Mutating an antibody against a PqqD family protein

A phenylalanine on a beta strand, just ahead of three acidic residues in a row, marked our site on the target, a PqqD family protein from Pajaroellobacter abortibovis. The binder was an antibody Fv. Every structure and every change in binding described here was predicted by computation, and none was measured.

The target sequence: MRRNEVPIKIAQDVHARAFDEELIILDLNGGVYYALDPIGARIWEGITRNIPLEEIIEAISIDYDESKERVKEDTLLLIKELEDQKLVIHTPTALSG

The starting heavy and light chains: VH: EVQLVESGGGLVKPGGSLKLSCTASGFTFSDYAMSWVRQTPEKRLEWVAFIKRSGNEAYYPDTVKGRFTISRDNAENTLYLQMSSLKSEDTAIYYCARDSVIGIEYWGLGTTLTVSS VL: DIQMTQSPSSLSASLGGRVTITCKASQDIFAFLAWYQHKPGKGPRLLIHYAKMLHPGIPSRFSGSGSGRDYSFSISNLEPEDVATYYCLQIGNGYSFGAGTKLELK

Predicted starting complex, target first:
Amino acid sequence: MRRNEVPIKIAQDVHARAFDEELIILDLNGGVYYALDPIGARIWEGITRNIPLEEIIEAISIDYDESKERVKEDTLLLIKELEDQKLVIHTPTALSG
Amino acid sequence: EVQLVESGGGLVKPGGSLKLSCTASGFTFSDYAMSWVRQTPEKRLEWVAFIKRSGNEAYYPDTVKGRFTISRDNAENTLYLQMSSLKSEDTAIYYCARDSVIGIEYWGLGTTLTVSS
Amino acid sequence: DIQMTQSPSSLSASLGGRVTITCKASQDIFAFLAWYQHKPGKGPRLLIHYAKMLHPGIPSRFSGSGSGRDYSFSISNLEPEDVATYYCLQIGNGYSFGAGTKLELK
Repeated sequence: MRRNEVPIKIAQDVHARAFDEELIILDLNGGVYYALDPIGARIWEGITRNIPLEEIIEAISIDYDESKERVKEDTLLLIKELEDQKLVIHTPTALSG
Repeated sequence: EVQLVESGGGLVKPGGSLKLSCTASGFTFSDYAMSWVRQTPEKRLEWVAFIKRSGNEAYYPDTVKGRFTISRDNAENTLYLQMSSLKSEDTAIYYCARDSVIGIEYWGLGTTLTVSS
Repeated sequence: DIQMTQSPSSLSASLGGRVTITCKASQDIFAFLAWYQHKPGKGPRLLIHYAKMLHPGIPSRFSGSGSGRDYSFSISNLEPEDVATYYCLQIGNGYSFGAGTKLELK
């Protein structure tokens, strides 16, 4: 079982709006916001639509003519930052049995 | 110091046209999205136009869509609002405003448009 | 379009007192709401953004709260310079202002 395929979703009471070239994320519980550039916004939107992370990475790699390895590295770094801020969470996977 | 100075207001008959200008100083104009907001005689505030920092996209409420055009000249630090097919309900003080991720942050003093026969 | 219902339309209060103004949105705006002070002859002044975050340089006697559709704004220790009209603005989907609240001192 590949743990890097565990689904990721937006945390409760975390919301976003677009402004100019950025996506603004507000965490109602902490009162703190985070701004994402266009690529980060695309990753966020893919997560909200439950698109598997590998598919998000591939689409970005194609659209921006960047290597999948660089896009994956940057995407995983962004996801870690979002998790550290409690803006996204990993959906628990039920153990067999 | 951020400064936004509107000009071009005046008295216009219904169906007429007018172009407002706003000169910006004290900040890098091309780094910011801009808006026009108006205050009606009833003291209501209404957003009327938004333009991205590059000038490549603009947005309007339905009340003015098709009649108003926001534009900008980043080389001249100037924002514009071209208004046509003017109606009496367009009578207002028009504010040029620097928009931002947190809201509409800095506003000019306004220029007055009166649409009357 | 999101409609903002601001209450009350006017207030009269004493120096040193406290007032509260409310705004109710026609749908959830996810705390994407700002509060403005407007005095004649000037452009509006941003006081609070994202419902409760005090804008730099604004005194802490101004405060905001709320979530979902229901938002409140308060001024404590009222001073003469607080005589103004106050507006909420939602920026969650487009821009919609409340109708305003005129504050006067007794």

Numbering ran sequentially along each chain. In the starting model, the heavy chain surrounded target F19 and reached the acidic loop at D20 and E21, while the light chain lay across target H15, A16, R17 and L26. Each mutant was built on the running best, initially the starting design, and its mutations were kept only if it took that place.

Mutant 1. Against the running best, the heavy S100L variant lost heavily on predicted affinity. The serine, in CDR-H3, had only grazed target F19. The leucine mutant could not be placed reliably on the target, so it offered no new contacts to inspect. One possibility was that this position had too little room for leucine.

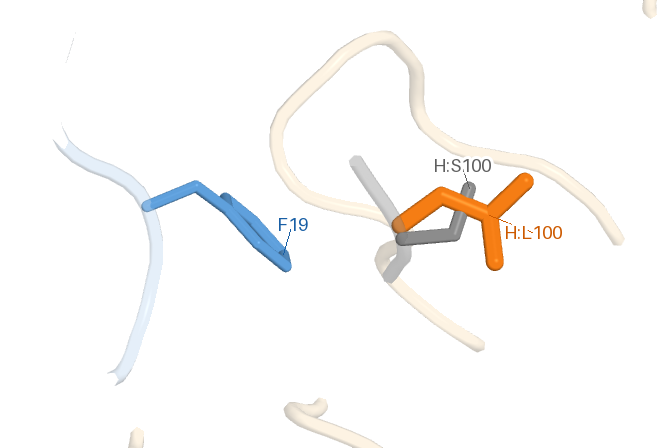
Heavy S100L near target F19, overlaid on the earlier pose, with the old side chain gray, the new one orange and target residues blue. In every panel, a dashed line is a polar contact in that particular model; the text follows the consensus of the predictions, so the two can differ.

Mutant 2. When heavy R53W was applied, binding was predicted to weaken sharply. This CDR-H2 arginine had rested against target D20 and E21 and formed a salt bridge with D20. With tryptophan, no dependable pose emerged. A bulky, neutral ring could not supply that charge pairing, which probably explained the loss.

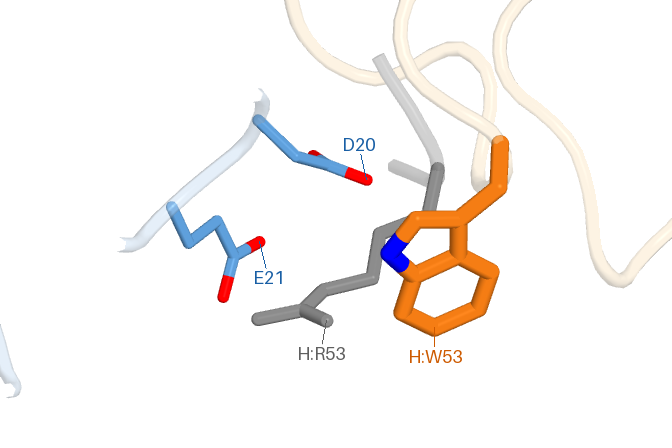
Heavy R53W beside target D20 and E21.

Mutant 3. Light F32W with light I91D brought a large loss of predicted affinity. F32, in CDR-L1, had covered target H15, A16, R17 and L26, while I91, in CDR-L3, had lain against R17 and made a backbone hydrogen bond to it. The mutant's placement was uncertain. The larger ring may have crowded the strand, or the aspartate may have been costly to bury, even beside an arginine.

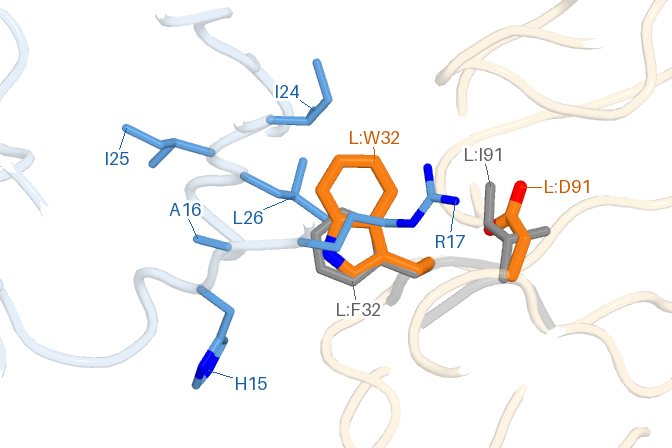
Light F32W and I91D overlaid on the earlier pose, near target H15, A16, R17 and L26.

Mutant 4. Heavy R53F and light Y50R left the antibody a much weaker binder in the prediction. The first removed the salt bridge to target D20. The second put a charge in CDR-L2 where a tyrosine had met the hydrophobic target L26. Either could have hurt, and without a trustworthy pose the blame could not be divided.

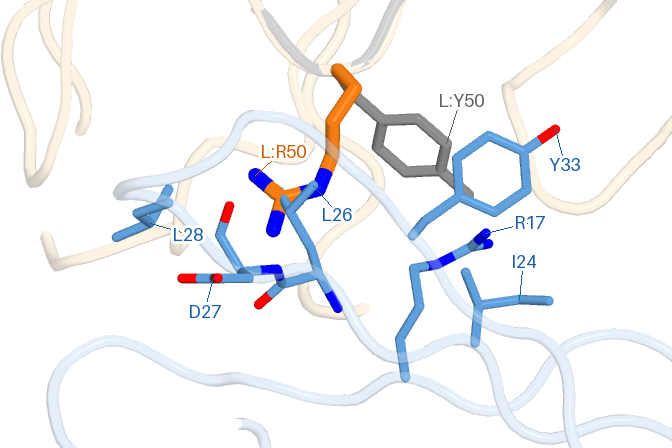
Light Y50R overlaid on the earlier pose, among target R17, I24, L26, D27, L28 and Y33.

Mutant 5. The binder was modified through heavy K52E and light F32G, and its computed affinity fell steeply. The CDR-H2 lysine had touched target D20 and paired with E21, so glutamate set a negative charge against an acidic loop. Glycine stripped away the ring covering target H15 through R17 and L26. Repulsion and a cavity were both plausible causes, though the model settled on no clear pose.

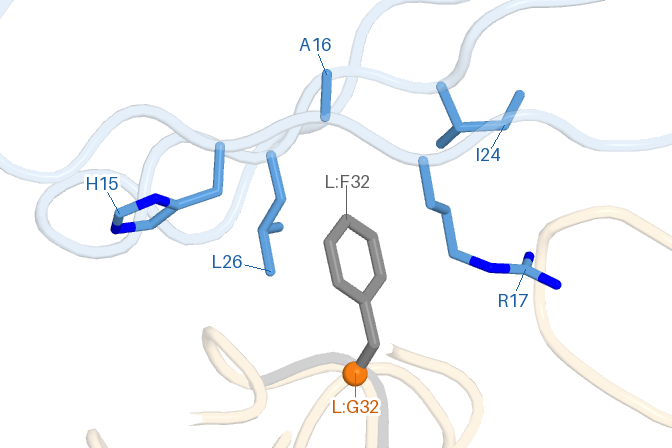
Light F32G overlaid on the earlier pose, facing target H15, A16, R17, I24 and L26.

Mutant 6. The variant with heavy K52W and light F32Y lost to the running best by a wide margin in predicted affinity. Tryptophan gave up the lysine's salt bridge to target E21, and tyrosine added a hydroxyl to the ring beside target R17 and L26. Again the pose was unresolved. Tyrosine was the milder substitution, but this pairing could not show whether it was tolerated.

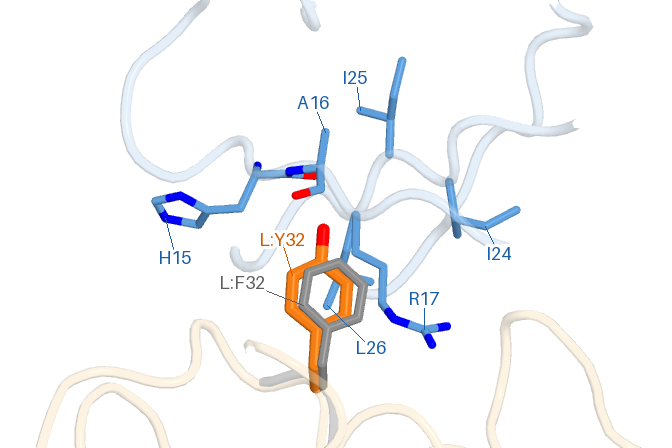
Light F32Y overlaid on the earlier pose, near target H15, A16, R17 and L26.

Mutant 7. With heavy S100W and light M53V applied, the hold on the target was expected to weaken. The original residues had only skimmed the target, the serine at F19 and the CDR-L2 methionine at G31, and the mutant could not be positioned with confidence. Crowding at heavy 100 was again possible, although this loss was smaller than with leucine, so size alone was an incomplete explanation.

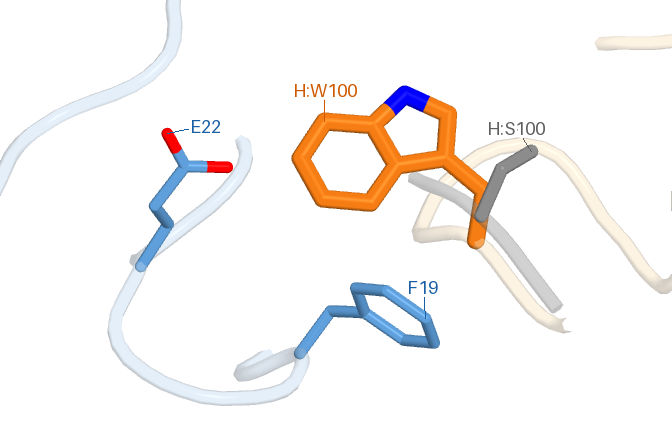
Heavy S100W overlaid on the earlier pose, beside target F19 and E22.

Mutant 8. Heavy K52R gave roughly equal predicted affinity and was not kept. The arginine lay against target D20 and E21 and hydrogen-bonded to the D20 backbone. The lysine's salt bridge to E21 disappeared, but neighboring heavy R53 picked one up. Keeping the positive charge apparently let the loop rearrange its contacts at little cost.

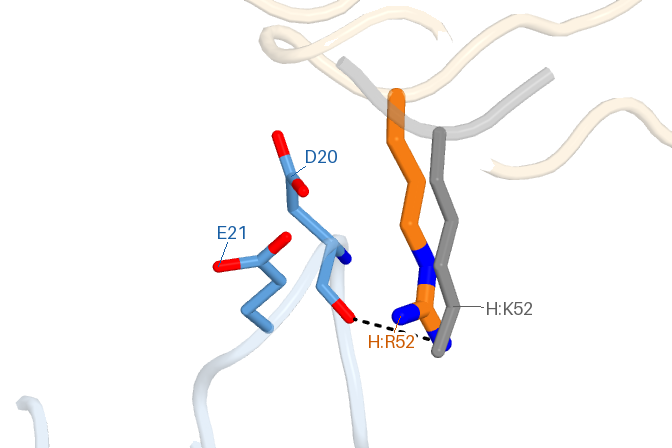
Heavy K52R beside target D20 and E21.

Mutant 9. Heavy S100V and light F30L left the antibody about as good a binder, by prediction, and the running best stood. Valine brushed target R17 and F19, and leucine, in CDR-L1, met target H15 as phenylalanine had. Light Y50 gained contact with target D27 and hydrogen bonds to the backbone of L26 and L28. Why those additions brought no benefit was unclear.

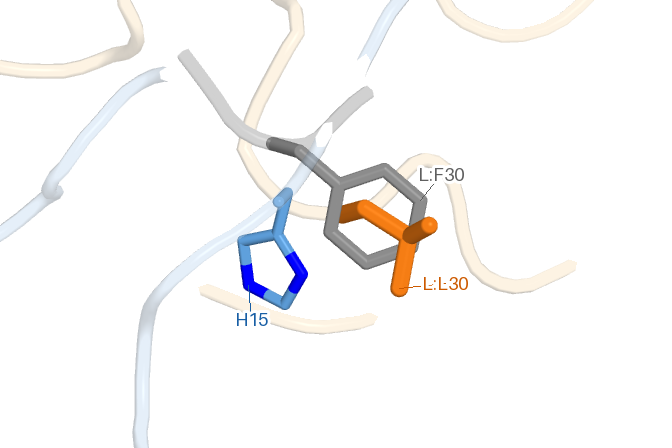
Light F30L next to target H15.

Mutant 10. Through heavy R53D and light I91N, modelled affinity dropped a long way. Aspartate reversed the charge that had paired with target D20, and asparagine replaced the hydrophobic side chain against target R17. No credible pose remained. Repulsion from the acidic loop was a reasonable suspect, but the light-chain mutation may also have contributed.

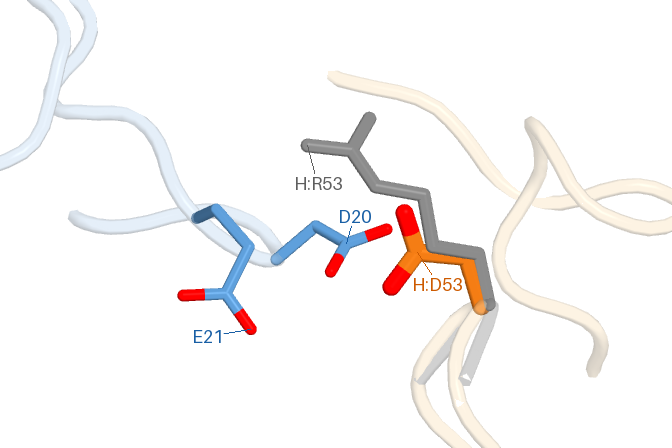
Heavy R53D overlaid on the earlier pose, facing target D20 and E21.

Mutant 11. Against the running best, the light F30S variant won on predicted affinity and took its place. Phenylalanine had simply leaned on target H15, whereas serine kept the contact and added a hydrogen bond. Light M53 also settled against target G31 and V32. The gain may have come from the hydroxyl suiting histidine, from a closer seating of the light chain, or from both.

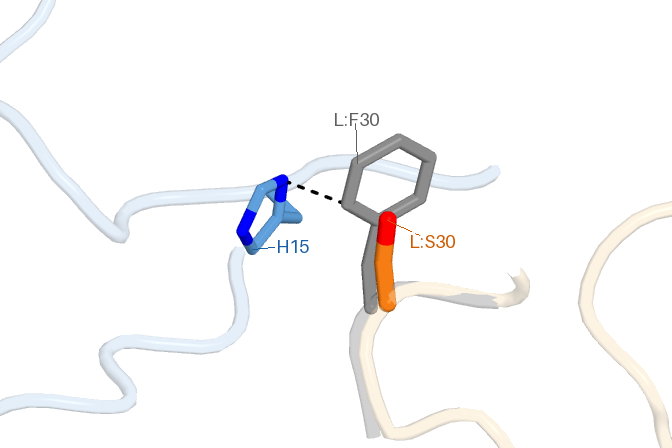
Light F30S next to target H15.

Mutant 12. When heavy S100D was applied, predicted binding persisted essentially unchanged, so serine stayed. Both side chains made only glancing contact with target R17 and F19. The aspartate formed no salt bridge with R17, and its charge seemed to have little to do.

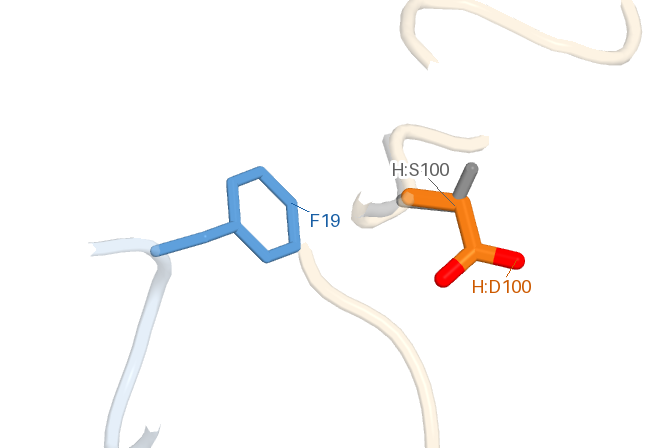
Heavy S100D near target F19.

Mutant 13. Heavy V101R produced a gain in predicted affinity and became the running best, with light S30 retained. The CDR-H3 valine had contacted target F19, I24 and Y33 and made a backbone hydrogen bond to R17. Arginine lost the F19 contact, kept the others and added a salt bridge to target E22. Its long stem could apparently serve the hydrophobic patch while its charged tip reached an acid.

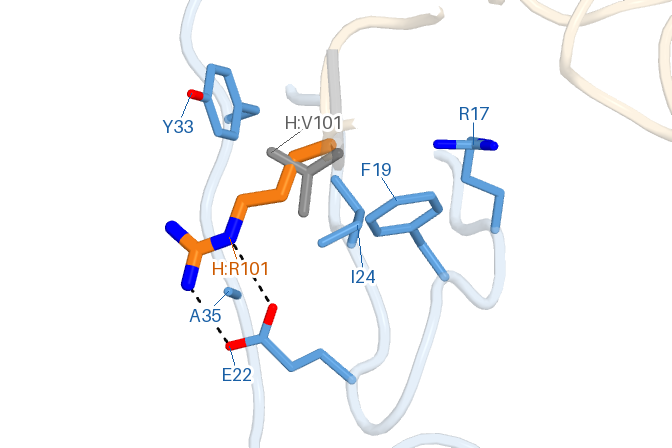
Heavy V101R among target R17, F19, E22, I24, Y33 and A35.

Mutant 14. Heavy R53D and light I91T left a far weaker predicted binder. By now R53 held target D20 through a backbone hydrogen bond as well as the salt bridge, and I91 still lay against target R17. The mutant had no reliable pose. Threonine kept isoleucine's branching, yet the result resembled mutant 10, consistent with a cost from the shared charge reversal, though both mutants also put a polar residue at light 91.

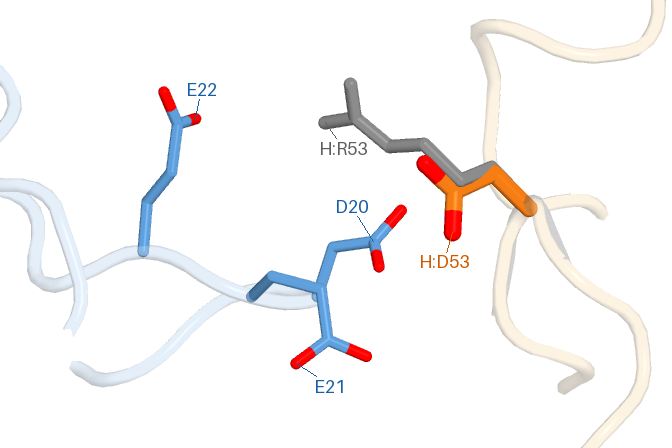
Heavy R53D overlaid on the earlier pose, facing target D20, E21 and E22.

Mutant 15. The binder was altered through heavy R53L and light A31V, and its computed affinity fell sharply. Leucine still touched target D20 but lost the salt bridge and hydrogen bond. Valine, in CDR-L1, kept alanine's contact with target L28 and added H15. Light S30 regained a hydrogen bond to H15 that had lapsed in the running best, while light M53 lost target V32. The missing arginine was the likelier cause, since replacing it alone had also been costly.

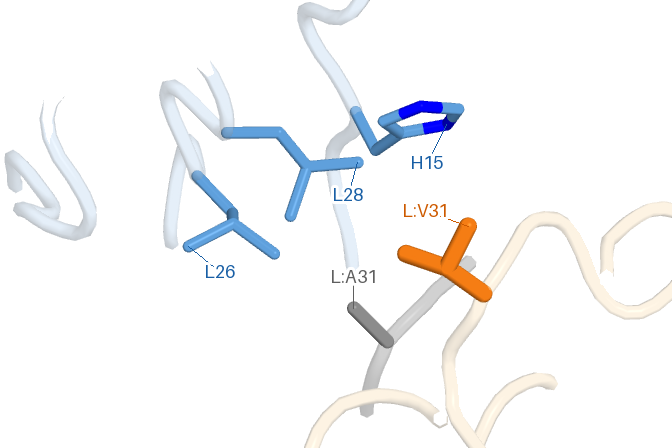
Light A31V among target H15, L26 and L28.

Mutant 16. Against the running best, the heavy S100G variant tied on predicted affinity and was set aside. Glycine, like serine, stayed at the fringe of target R17 and F19. Removing the side chain made little difference, suggesting that it had contributed little.

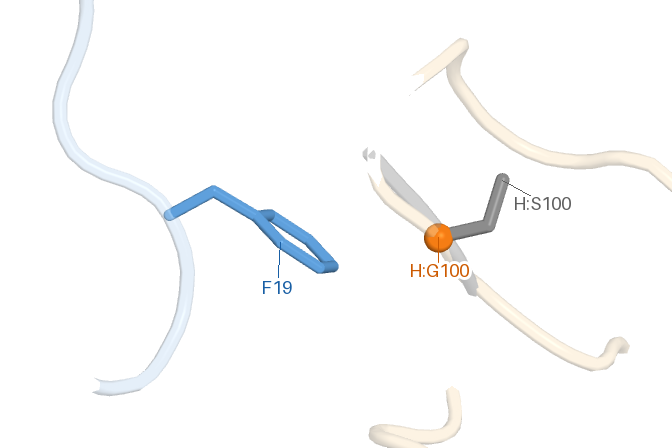
Heavy S100G near target F19.

Mutant 17. When heavy S100D was applied again, now beside heavy R101, binding was predicted to weaken. Aspartate still only grazed target R17 and F19. Light S30 recovered its hydrogen bond to target H15, but heavy A33 lost contact with F19. Since the same mutation had been neutral beside valine, the acid may have disturbed the new arginine, although the contacts did not show this directly.

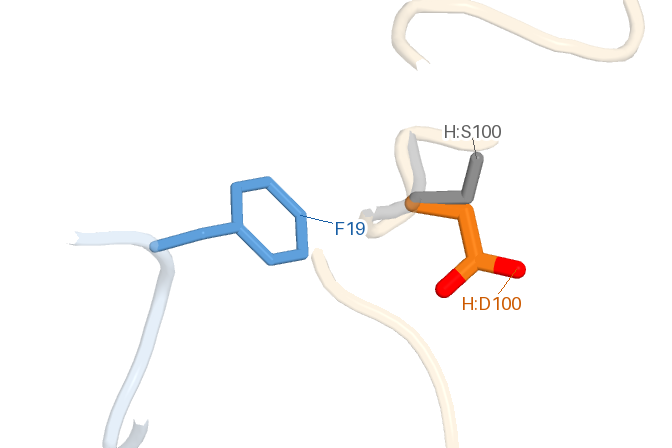
Heavy S100D shown with target F19.

Mutant 18. Light S30F with light K52F yielded a gain in predicted affinity and became the running best. The restored F30 touched target H15, as serine had. In CDR-L2, the lysine had hardly reached target L28, whereas phenylalanine lay against L28 and G31. Light A31, meanwhile, lost its L28 contact. Covering an exposed leucine with a ring was a plausible source of the gain, but neither mutation was tested alone on this background.

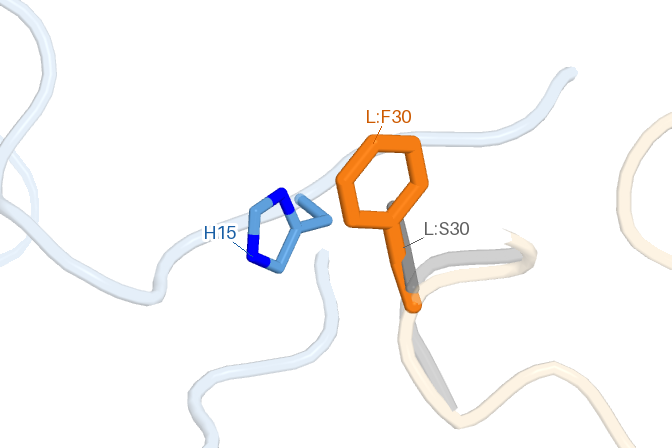
Light S30F next to target H15.

That mutant was the best overall. With light 30 back to phenylalanine, it differed from the start only by heavy V101R and light K52F. Its predicted binding was far better than that of the starting design, with moderate confidence in the modelled interface.

The final sequences: VH: EVQLVESGGGLVKPGGSLKLSCTASGFTFSDYAMSWVRQTPEKRLEWVAFIKRSGNEAYYPDTVKGRFTISRDNAENTLYLQMSSLKSEDTAIYYCARDSRIGIEYWGLGTTLTVSS VL: DIQMTQSPSSLSASLGGRVTITCKASQDIFAFLAWYQHKPGKGPRLLIHYAFMLHPGIPSRFSGSGSGRDYSFSISNLEPEDVATYYCLQIGNGYSFGAGTKLELK

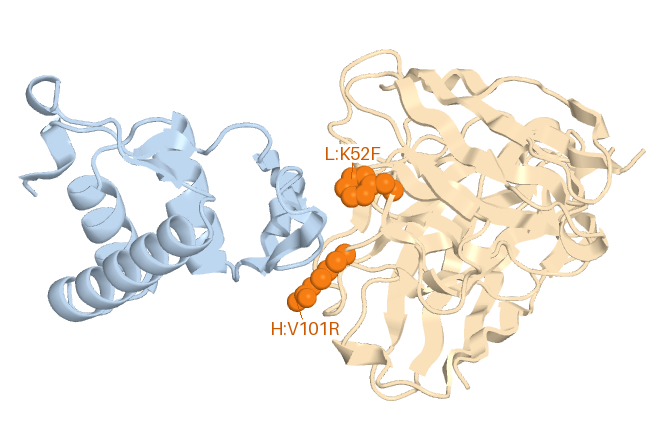
The final complex, with the target pale blue, the binder pale orange and the side chains that differ from the start as orange spheres.

So what did this target want? The predictions favored positive charge facing its acidic stretch: arginine at heavy 53 for D20, lysine or arginine at heavy 52, and arginine at heavy 101, reaching E22 while lying along I24, Y33 and A35. Heavy A33, F50 and D99 surrounded target F19, though they were never varied.

On the light chain, the predictions favored a largely hydrophobic face: F32 over target H15 through R17 and L26, I91 against R17, Y50 on L26 and Y33, F52 on L28 and G31, and M53 on G31 and V32. These preferences were less certain, because those positions were only ever mutated in pairs. Light 30, beside target H15, accommodated either serine or phenylalanine.

The predictions argued against neutral or acidic replacements at heavy 52 and 53, most clearly at 53. They also favored keeping heavy 100 small, as serine or glycine, avoiding leucine and probably tryptophan there, and avoiding aspartate once arginine occupied heavy 101.